The target is the chromosomal replication initiator DnaA C-terminal domain-containing protein, from a marine sediment metagenome: MTTSWIAIRPQLVLKNVAEYYGFTMAVLCSRVKYKEIVRARDAFVWLARERKSMSWPSIGRVLNKHHTTCMAAHHRAQKLIQTDPLFSQEILFIEALLEAPPAYYTAIAIH
The starting design is an antibody Fv, with heavy chain HC and light chain LC each numbered sequentially: VH: QVQLVQSGAEVRKPGASVKVSCKASGDLFKFYETSWVRQAPGQGLEWMGSIIPIFGSTAYAQKFQGRVTITADESTSTAYMELSSLRSEDTAIYYCARDLFGLIDNSSWGKGTLVTVSS VL: DIQMTQSPSTLSASIGDRVTITCRASEGIEIWLAWYQQKPGKAPKLLIYKASKLQSGAPSRFSGSGSGTDFTLTISSLQPDDFATYYCQQYYSPPQTFGGGTKLEIK

Computed backbone of the complex, before any changes:
Amino acid sequence: MTTSWIAIRPQLVLKNVAEYYGFTMAVLCSRVKYKEIVRARDAFVWLARERKSMSWPSIGRVLNKHHTTCMAAHHRAQKLIQTDPLFSQEILFIEALLEAPPAYYTAIAIH
Amino acid sequence: QVQLVQSGAEVRKPGASVKVSCKASGDLFKFYETSWVRQAPGQGLEWMGSIIPIFGSTAYAQKFQGRVTITADESTSTAYMELSSLRSEDTAIYYCARDLFGLIDNSSWGKGTLVTVSS
Amino acid sequence: DIQMTQSPSTLSASIGDRVTITCRASEGIEIWLAWYQQKPGKAPKLLIYKASKLQSGAPSRFSGSGSGTDFTLTISSLQPDDFATYYCQQYYSPPQTFGGGTKLEIK
Repeated sequence: MTTSWIAIRPQLVLKNVAEYYGFTMAVLCSRVKYKEIVRARDAFVWLARERKSMSWPSIGRVLNKHHTTCMAAHHRAQKLIQTDPLFSQEILFIEALLEAPPAYYTAIAIH
Repeated sequence: QVQLVQSGAEVRKPGASVKVSCKASGDLFKFYETSWVRQAPGQGLEWMGSIIPIFGSTAYAQKFQGRVTITADESTSTAYMELSSLRSEDTAIYYCARDLFGLIDNSSWGKGTLVTVSS
Repeated sequence: DIQMTQSPSTLSASIGDRVTITCRASEGIEIWLAWYQQKPGKAPKLLIYKASKLQSGAPSRFSGSGSGTDFTLTISSLQPDDFATYYCQQYYSPPQTFGGGTKLEIK
């Protein structure tokens, strides 16, 4: 993998996930449990675990969630990847935003 | 892998406009960047501009700024390129290409649309 | 706009030769450089992206190198199918730009 996901700050991943789904980082870190917010958290946990190799406690500190909540989120995301083509595409799109050239990204004015 | 189907060949007089379409087969059109690239006979490739429907954003090469308009219709999964104030040097094959937001390793290309500008 | 200068414009070579094509950017583009192959009457086909990454399905005899402003496409042992025109493209920032092309001809 030529993309340095390790170097991408976890907060930047969270910010891009939140913005894609139409929320703030604060909402994703809150106790609100609406289906759409849970979906966004699941996407963040998937990317943090699978692309950044973050530990469950580290993911939990970013999301303000217990590490077991993060493990459950990852399990749901794993199922969604296999069963929901839209979720898979949403993950790919967020990955593309984070992997694109920074100057390209700024020139498109997408943040 | 997606199929890109472009509209048929066009003939125009100088000063007119032309609008070329690019219909994507498959799903989730709004997530992809669609770019327009032209190639005059015997010449190289020339990037004209692009659109990303989910952001409603476009980018244009400076050479074409003011003459080209790129739009998208998400309901039909179709991108459009309209070039105005046509000149003979605008005679070219116009390609559409689609990728995942600047990640060209996932790109697909249409077969091209010939636009001929002659009096 | 970022200018891409490609050389040579025409290259004659024999089957089995090692072929090198170069591309220079007018300003730094990091690794955001692609190489395309185009045959007459066909759309361009991506060979290399991120300066050095081989596209899925592209033959392993193609390799790319470079970063910043200077980039190279290499064909290790030229095959009959490789006679075509090659273009570099920067995608570091819009507007994207292509090199002028290198026509690779059989000697």
Nothing here is measured: the structures are computed, and the effect of each sequence change is inferred from how a structure prediction model rates the interface.

Problem: The first variant is HC p.Glu33Leu + LC p.Tyr92Thr. Glu33, in CDR-H1, hydrogen-bonds to target Tyr104 and packs against it. Tyr92, in CDR-L3, packs on target Ala103 and shares a backbone-backbone hydrogen bond with Tyr104. What happens when both side chains are replaced?

Solution: The modelled interface deteriorates sharply, and the baseline stays. Neither new residue has a reliably placed contact. Leucine cannot replace glutamate's hydrogen bond, and threonine lacks tyrosine's aromatic ring; either loss may contribute, and the pair cannot separate them.

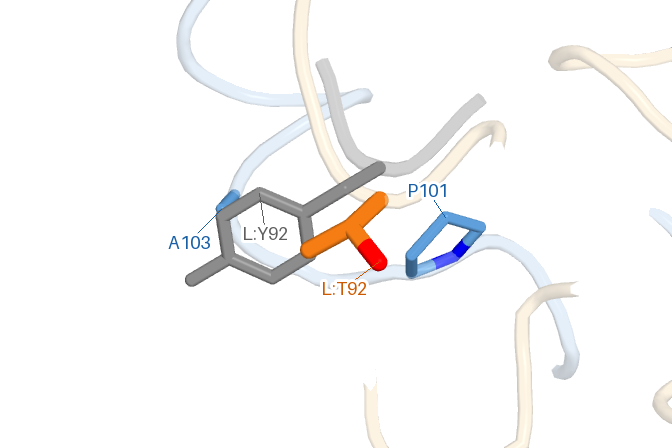
LC p.Tyr92Thr beside target Pro101 and Ala103, with the old side chain gray, the new one orange and the target residues blue. The close-ups each come from a single predicted structure, whose polar contacts are dashed; the text counts only contacts that most of the models share.

Problem: Now take LC p.Lys50Asn + LC p.Ser93Trp. Lys50, in CDR-L2, only grazes target Thr2 and Thr3, while Ser93, in CDR-L3, packs on target Ala103. Is there room for a large aromatic at 93?

Solution: This variant comes out far behind in the prediction, so the baseline is unchanged. The model cannot place either new side chain with confidence. Tryptophan's bulk is a plausible cause, though the lysine edit came with it.

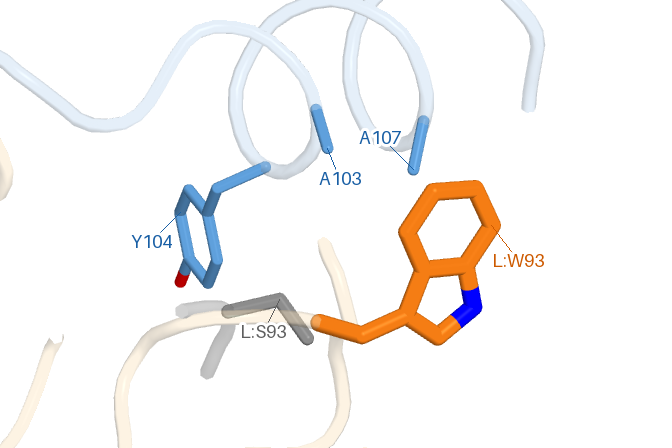
LC p.Ser93Trp beside target Ala103, Tyr104 and Ala107.

Problem: Consider HC p.Leu28Gln + HC p.Leu100Phe. Leu28, in CDR-H1, packs on target Leu86 and Gln89; Leu100, in CDR-H3, packs on target Leu92 and Ala96. One edit adds polarity, the other size. How does the surface respond?

Solution: Predicted affinity decreases by a large margin, and the baseline holds. No dependable contacts remain to read at either position. Glutamine may suit the greasy Leu86 poorly, and phenylalanine may be too big at 100, but the two effects are entangled.

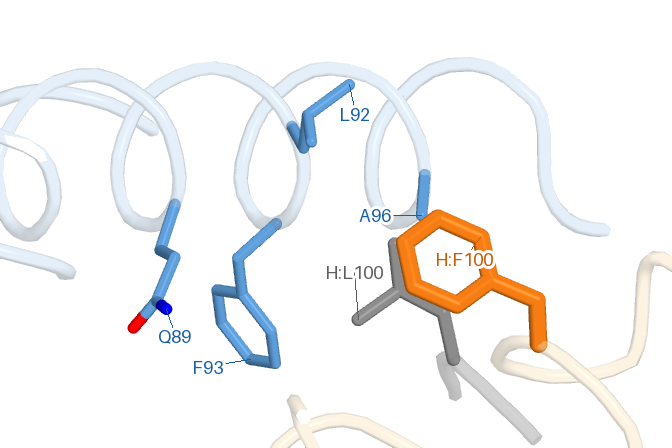
HC p.Leu100Phe beside target Gln89, Leu92, Phe93 and Ala96.

Problem: Next is HC p.Asp105Glu + LC p.Pro94Ser. Asp105, in CDR-H3, has no steady target contact. Pro94, in CDR-L3, packs on target Tyr104, Ala107 and Ile108. Can the interface spare that proline?

Solution: The modelled interface improves, and this variant becomes the baseline. Ser94 merely brushes Ala103, and Glu105 still has no steady contact. Elsewhere, HC Ile52 gains Tyr104, HC Phe55 gains Ala107, and the backbone of HC Ile54 hydrogen-bonds to His111, while HC Phe31 loses Leu86 and Gln89. The smaller serine may permit this resettling, but credit stays shared.

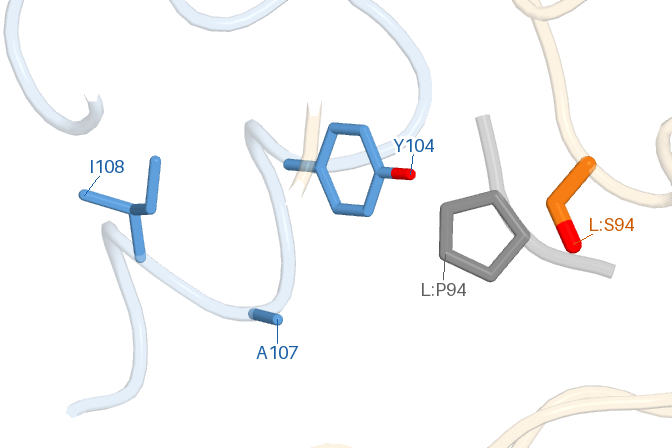
LC p.Pro94Ser beside target Tyr104, Ala107 and Ile108.

Problem: What if two heavy-chain aromatics shrink together, in HC p.Phe55Asn + HC p.Phe101Val? Phe55, in CDR-H2, packs on target Leu97, Ala107, Ile108 and His111. Phe101, in CDR-H3, covers target Phe93, Ala96, Leu97, Ala100 and Tyr104.

Solution: The variant falls behind in the prediction, and the baseline remains. Asn55 keeps only a slight touch on Ile108, Val101 keeps only Phe93, and the pose shifts. HC Phe31 regains Leu86 and Gln89, which does not compensate. Lost nonpolar contact is a likely reason, with neither edit isolated.

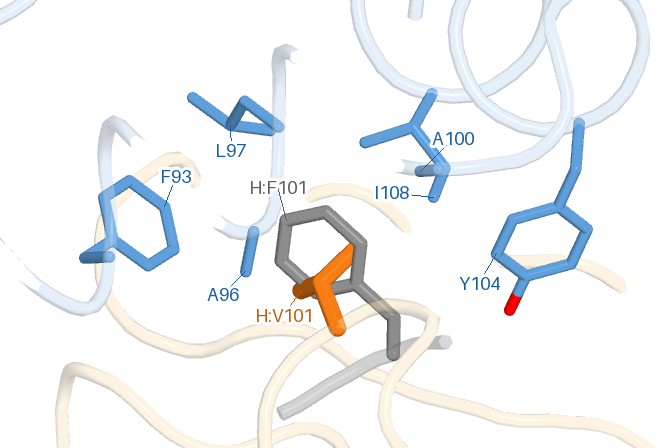
HC p.Phe55Asn + HC p.Phe101Val, showing position 101 beside target Phe93, Ala96, Leu97, Ala100, Tyr104 and Ile108.

Problem: LC p.Ser94Ala removes a single hydroxyl in CDR-L3, from a serine that hardly meets target Ala103. Does so small an edit matter?

Solution: It does: the modelled interface deteriorates severely, and the baseline keeps Ser94. Ala94 actually packs on Tyr104, and HC Phe31 recovers Leu86 and Gln89, but HC Ile52 loses Tyr104 and HC Ile54 loses its backbone hydrogen bond to His111. These mixed changes do not explain so large a drop.

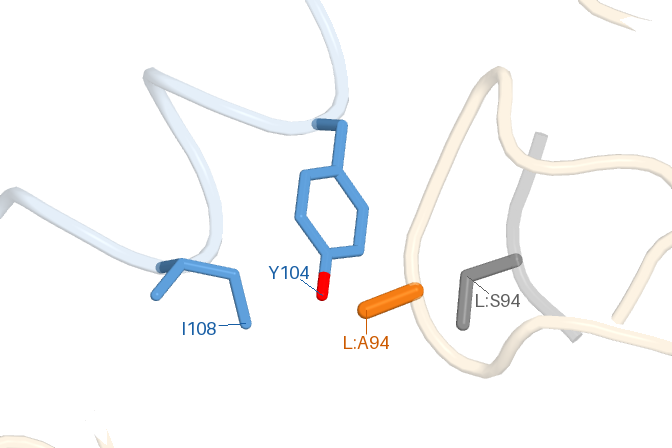
LC p.Ser94Ala beside target Tyr104 and Ile108.

Problem: HC p.Gly102Ile puts a branched side chain in CDR-H3, where glycine lies close to target Pro101 and Tyr104 with only marginal contact. Is this a gap worth filling?

Solution: Predicted affinity decreases greatly, so the baseline is retained. The model finds no trustworthy placement for Ile102. The likely reason is bulk where glycine had none.

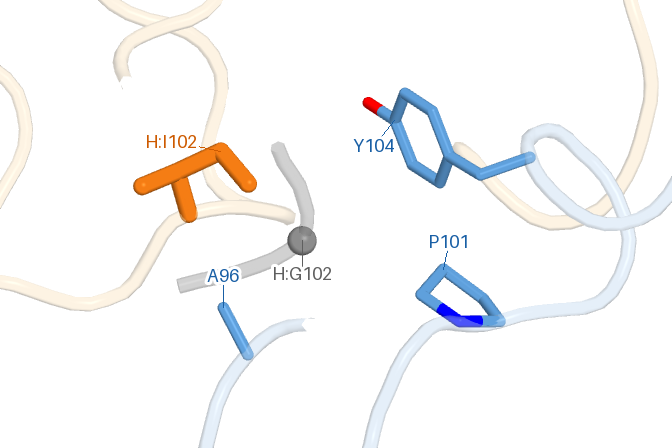
HC p.Gly102Ile laid onto the earlier design's pose, beside target Ala96, Pro101 and Tyr104.

Problem: HC p.Glu33Val tests the CDR-H1 glutamate alone. It still hydrogen-bonds to target Tyr104 and packs on it. Can a nonpolar residue do the job?

Solution: The variant comes out behind in the prediction, and Glu33 stays in the baseline. Val33 still packs on Tyr104 but cannot make a side-chain hydrogen bond, which probably costs something. HC Tyr32 also loses its hydrogen bond to Gln89.

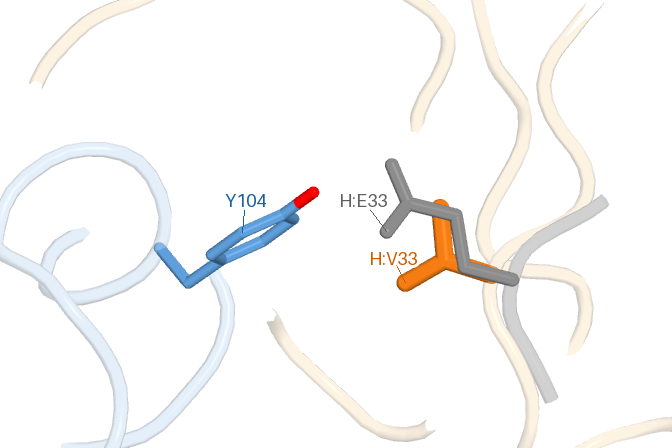
HC p.Glu33Val beside target Tyr104.

Problem: HC p.Phe101Pro returns to the CDR-H3 aromatic that packs on target Phe93, Ala96, Leu97, Ala100 and Tyr104. What does proline do in its place?

Solution: The modelled interface improves, and Pro101 enters the baseline. It touches only Phe93, yet the pose shifts: HC Phe31 packs on Leu86 and Gln89 again, and HC Tyr32 on Gln89, while HC Ile52 loses Tyr104. The contacts alone do not account for the gain; proline's restricted backbone may help hold the loop.

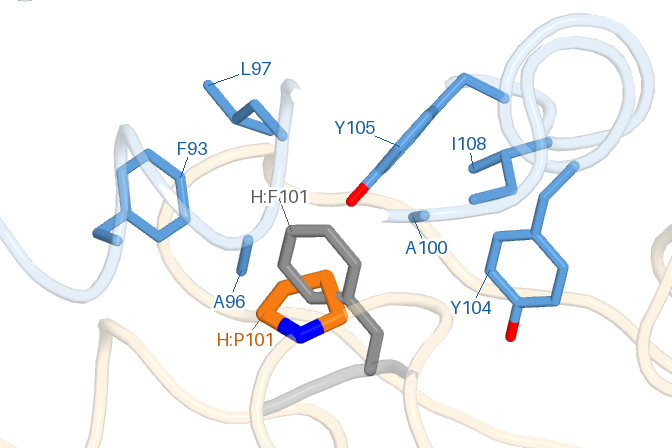
HC p.Phe101Pro beside target Phe93, Ala96, Leu97, Ala100, Tyr104, Tyr105 and Ile108.

Problem: HC p.Phe31Leu swaps an aromatic for an aliphatic in CDR-H1. Phe31 packs on target Tyr20, Leu86, Gln89 and Phe93. Is being nonpolar enough?

Solution: Predicted affinity decreases, leaving the baseline in place. Leu31 keeps Tyr20 and Phe93 but gives up Leu86 and Gln89. The smaller side chain, without a ring, probably covers less of the target.

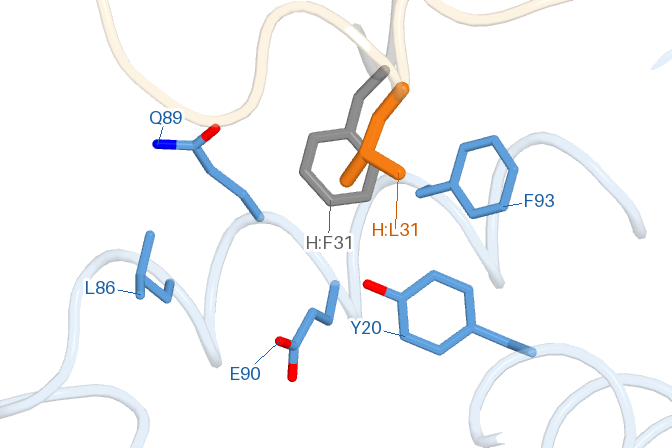
HC p.Phe31Leu beside target Tyr20, Leu86, Gln89, Glu90 and Phe93.

Problem: HC p.Asp99Glu keeps the charge in CDR-H3 and lengthens the side chain. Asp99 has no steady target contact. Should the interface notice?

Solution: It comes out far behind in the prediction, and the baseline keeps Asp99. Glu99 has no steady contact either; the one recorded loss is HC Leu103 packing on target Ala100. That is too little to explain the size of the fall.

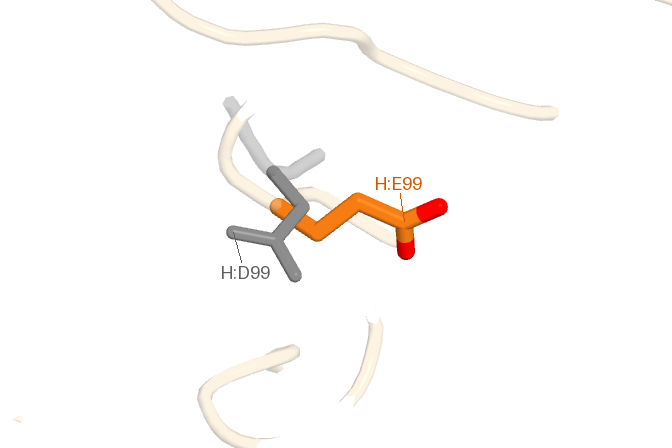
HC p.Asp99Glu, with no target residue close enough to be drawn.

Problem: HC p.Phe31Tyr + HC p.Phe55Pro alters two aromatic positions. Phe31 packs on target Tyr20, Leu86, Gln89 and Phe93; Phe55, in CDR-H2, packs on target Phe93, Leu97 and Tyr105. Does an added hydroxyl at one, or a lost ring at the other, do harm?

Solution: The modelled interface deteriorates markedly, so neither edit is carried forward. Neither new side chain is placed convincingly. Losing the ring at 55 is a reasonable suspect, but the variant cannot say which edit matters more.

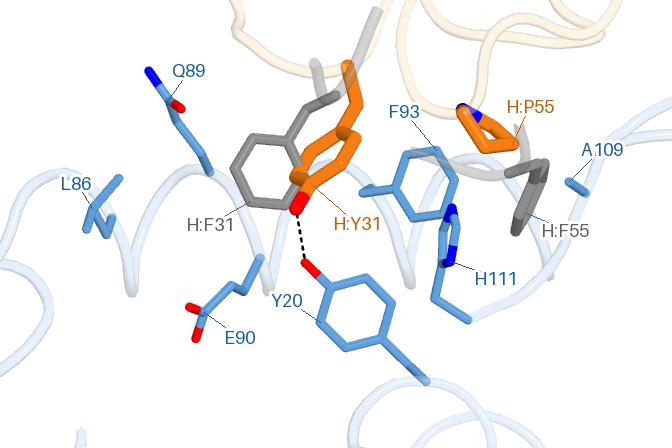
HC p.Phe31Tyr + HC p.Phe55Pro beside target Tyr20, Leu86, Gln89, Glu90, Phe93, Ala109 and His111.

Problem: HC p.Ser57Arg + HC p.Leu100Phe enlarges two side chains. Ser57, in CDR-H2, lightly meets target Ile108 and His111; Leu100 packs on target Leu92 and Ala96. Is there space for both?

Solution: Predicted affinity drops steeply, and the baseline stands. The model commits to no position for either residue. Excess size is the simplest inference, with the blame undivided.

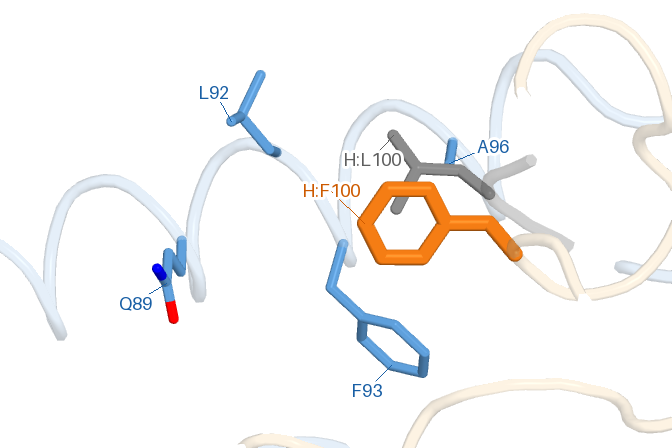
HC p.Leu100Phe beside target Gln89, Leu92, Phe93 and Ala96.

Problem: HC p.Ser57Ala goes the other way, trimming the CDR-H2 serine that slightly touches target Ile108 and His111. Is smaller safer?

Solution: No; this variant lands far behind in the prediction, and Ser57 remains in the baseline. Ala57 has no steady contact, and HC Leu103 loses Glu99, although HC Leu28 gains Leu86 and LC Gln96 gains a hydrogen bond to Tyr104. The missing hydroxyl may matter, but the contacts do not show why so much is lost.

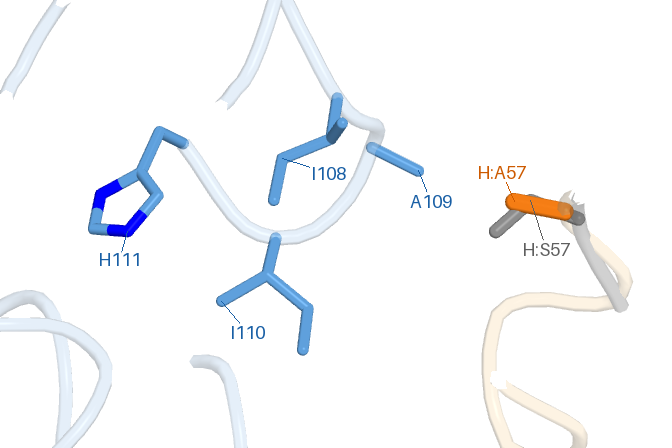
HC p.Ser57Ala beside target Ile108, Ala109, Ile110 and His111.

Problem: HC p.Pro101Phe + LC p.Ser94Pro restores two starting residues. In the baseline, Pro101 packs on target Phe93 and Ser94 on target Tyr104. Do the broader side chains now pay off?

Solution: The modelled interface deteriorates heavily, and the baseline keeps Pro101 and Ser94. Yet contacts multiply: Phe101 packs on Phe93, Ala96, Leu97, Ala100 and Tyr105, and Pro94 on Tyr104, Ala107 and Ile108. More contact evidently does not guarantee a better prediction, and the joint edit hides which reversal costs more.

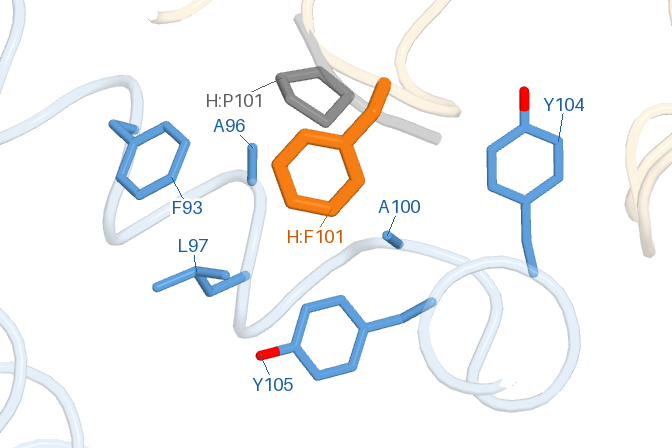
HC p.Pro101Phe beside target Phe93, Ala96, Leu97, Ala100, Tyr104 and Tyr105.

Problem: HC p.Leu28Phe puts an aromatic ring in CDR-H1, where Leu28 packs on target Gln89. Is there more surface to reach?

Solution: The variant comes out ahead in the prediction and becomes the baseline. Phe28 packs on Pro85 and Leu86 as well as Gln89. Its larger nonpolar surface likely suits this patch.

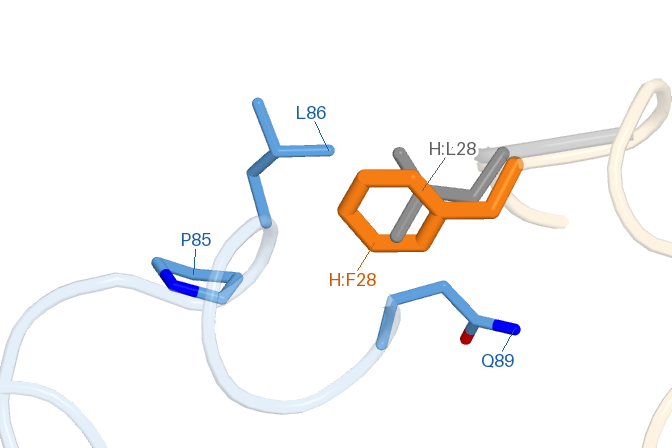
HC p.Leu28Phe beside target Pro85, Leu86 and Gln89.

Problem: HC p.Leu103Met exchanges one nonpolar residue for another in CDR-H3. Leu103 packs on target Ala96, Glu99 and Ala100. Are the two interchangeable?

Solution: Not here: predicted affinity decreases, and the baseline retains Leu103. Met103 holds only Ala96. Methionine's more flexible chain may settle less well.

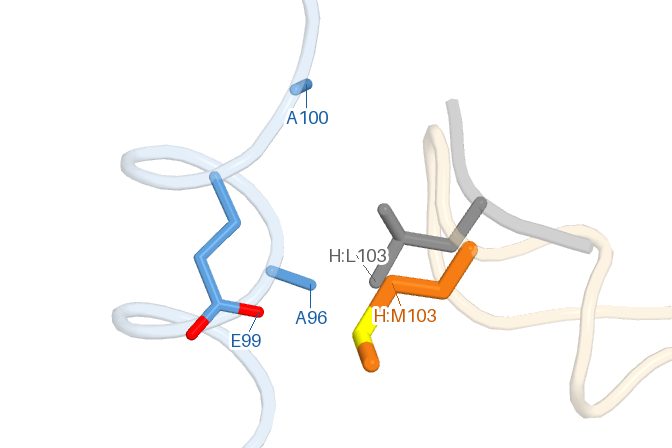
HC p.Leu103Met beside target Ala96, Glu99 and Ala100.

Problem: LC p.Lys53Leu removes a positive charge in CDR-L2, at a residue without a steady target contact. Does anything change?

Solution: The prediction is essentially level, and the baseline stays as it is. Leu53 also lacks a steady contact, which fits a position with little influence.

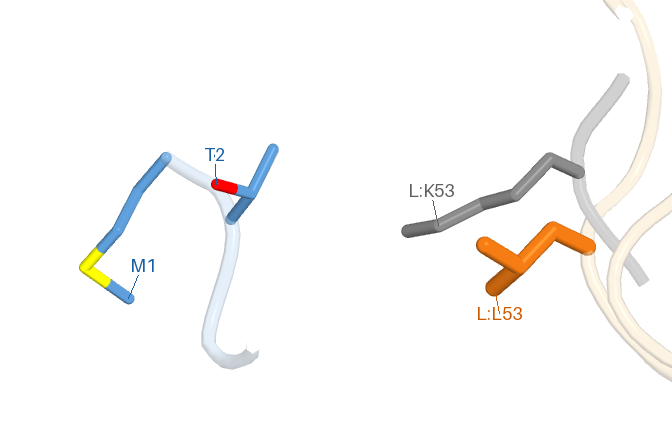
LC p.Lys53Leu beside target Met1 and Thr2.

The overall best is therefore the variant that introduced HC p.Leu28Phe, which also carries HC p.Asp105Glu, LC p.Pro94Ser and HC p.Phe101Pro. Its modelled interface is far better than the starting design's: VH: QVQLVQSGAEVRKPGASVKVSCKASGDFFKFYETSWVRQAPGQGLEWMGSIIPIFGSTAYAQKFQGRVTITADESTSTAYMELSSLRSEDTAIYYCARDLPGLIENSSWGKGTLVTVSS VL: DIQMTQSPSTLSASIGDRVTITCRASEGIEIWLAWYQQKPGKAPKLLIYKASKLQSGAPSRFSGSGSGTDFTLTISSLQPDDFATYYCQQYYSSPQTFGGGTKLEIK

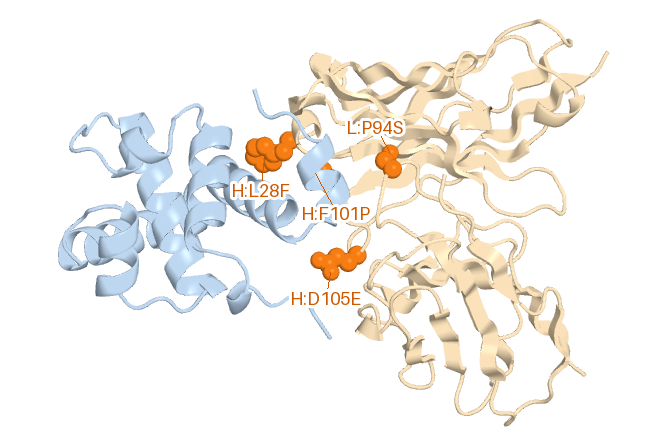
The whole final complex, with the target pale blue, the binder pale orange and the side chains that differ from the start as orange spheres.

What does this target want from a binder? The predictions favor a nonpolar, largely aromatic heavy-chain surface against its helices. Phenylalanine at HC 28 covers Pro85, Leu86 and Gln89, and phenylalanine at HC 31 does better than leucine. HC Phe55 is worth keeping, though its replacements were only tried alongside other edits. HC Leu100 and Leu103 meet the Ala96 region: methionine is worse at 103, and phenylalanine at 100 appears only in failing pairs.

Polar chemistry has its place too. HC Glu33 should keep its hydrogen bond to Tyr104, since valine alone is worse. In CDR-H3, proline is favored at 101, while Gly102 and Asp99 are best left alone. Small serines are favored at HC 57 and LC 94, where even alanine is much worse for reasons the contacts leave open. LC 53 seems tolerant. One caution remains: HC Glu105 sits near target Glu99, a like charge, and its own contribution was never isolated. Above all, avoid adding bulk or chasing contact for its own sake.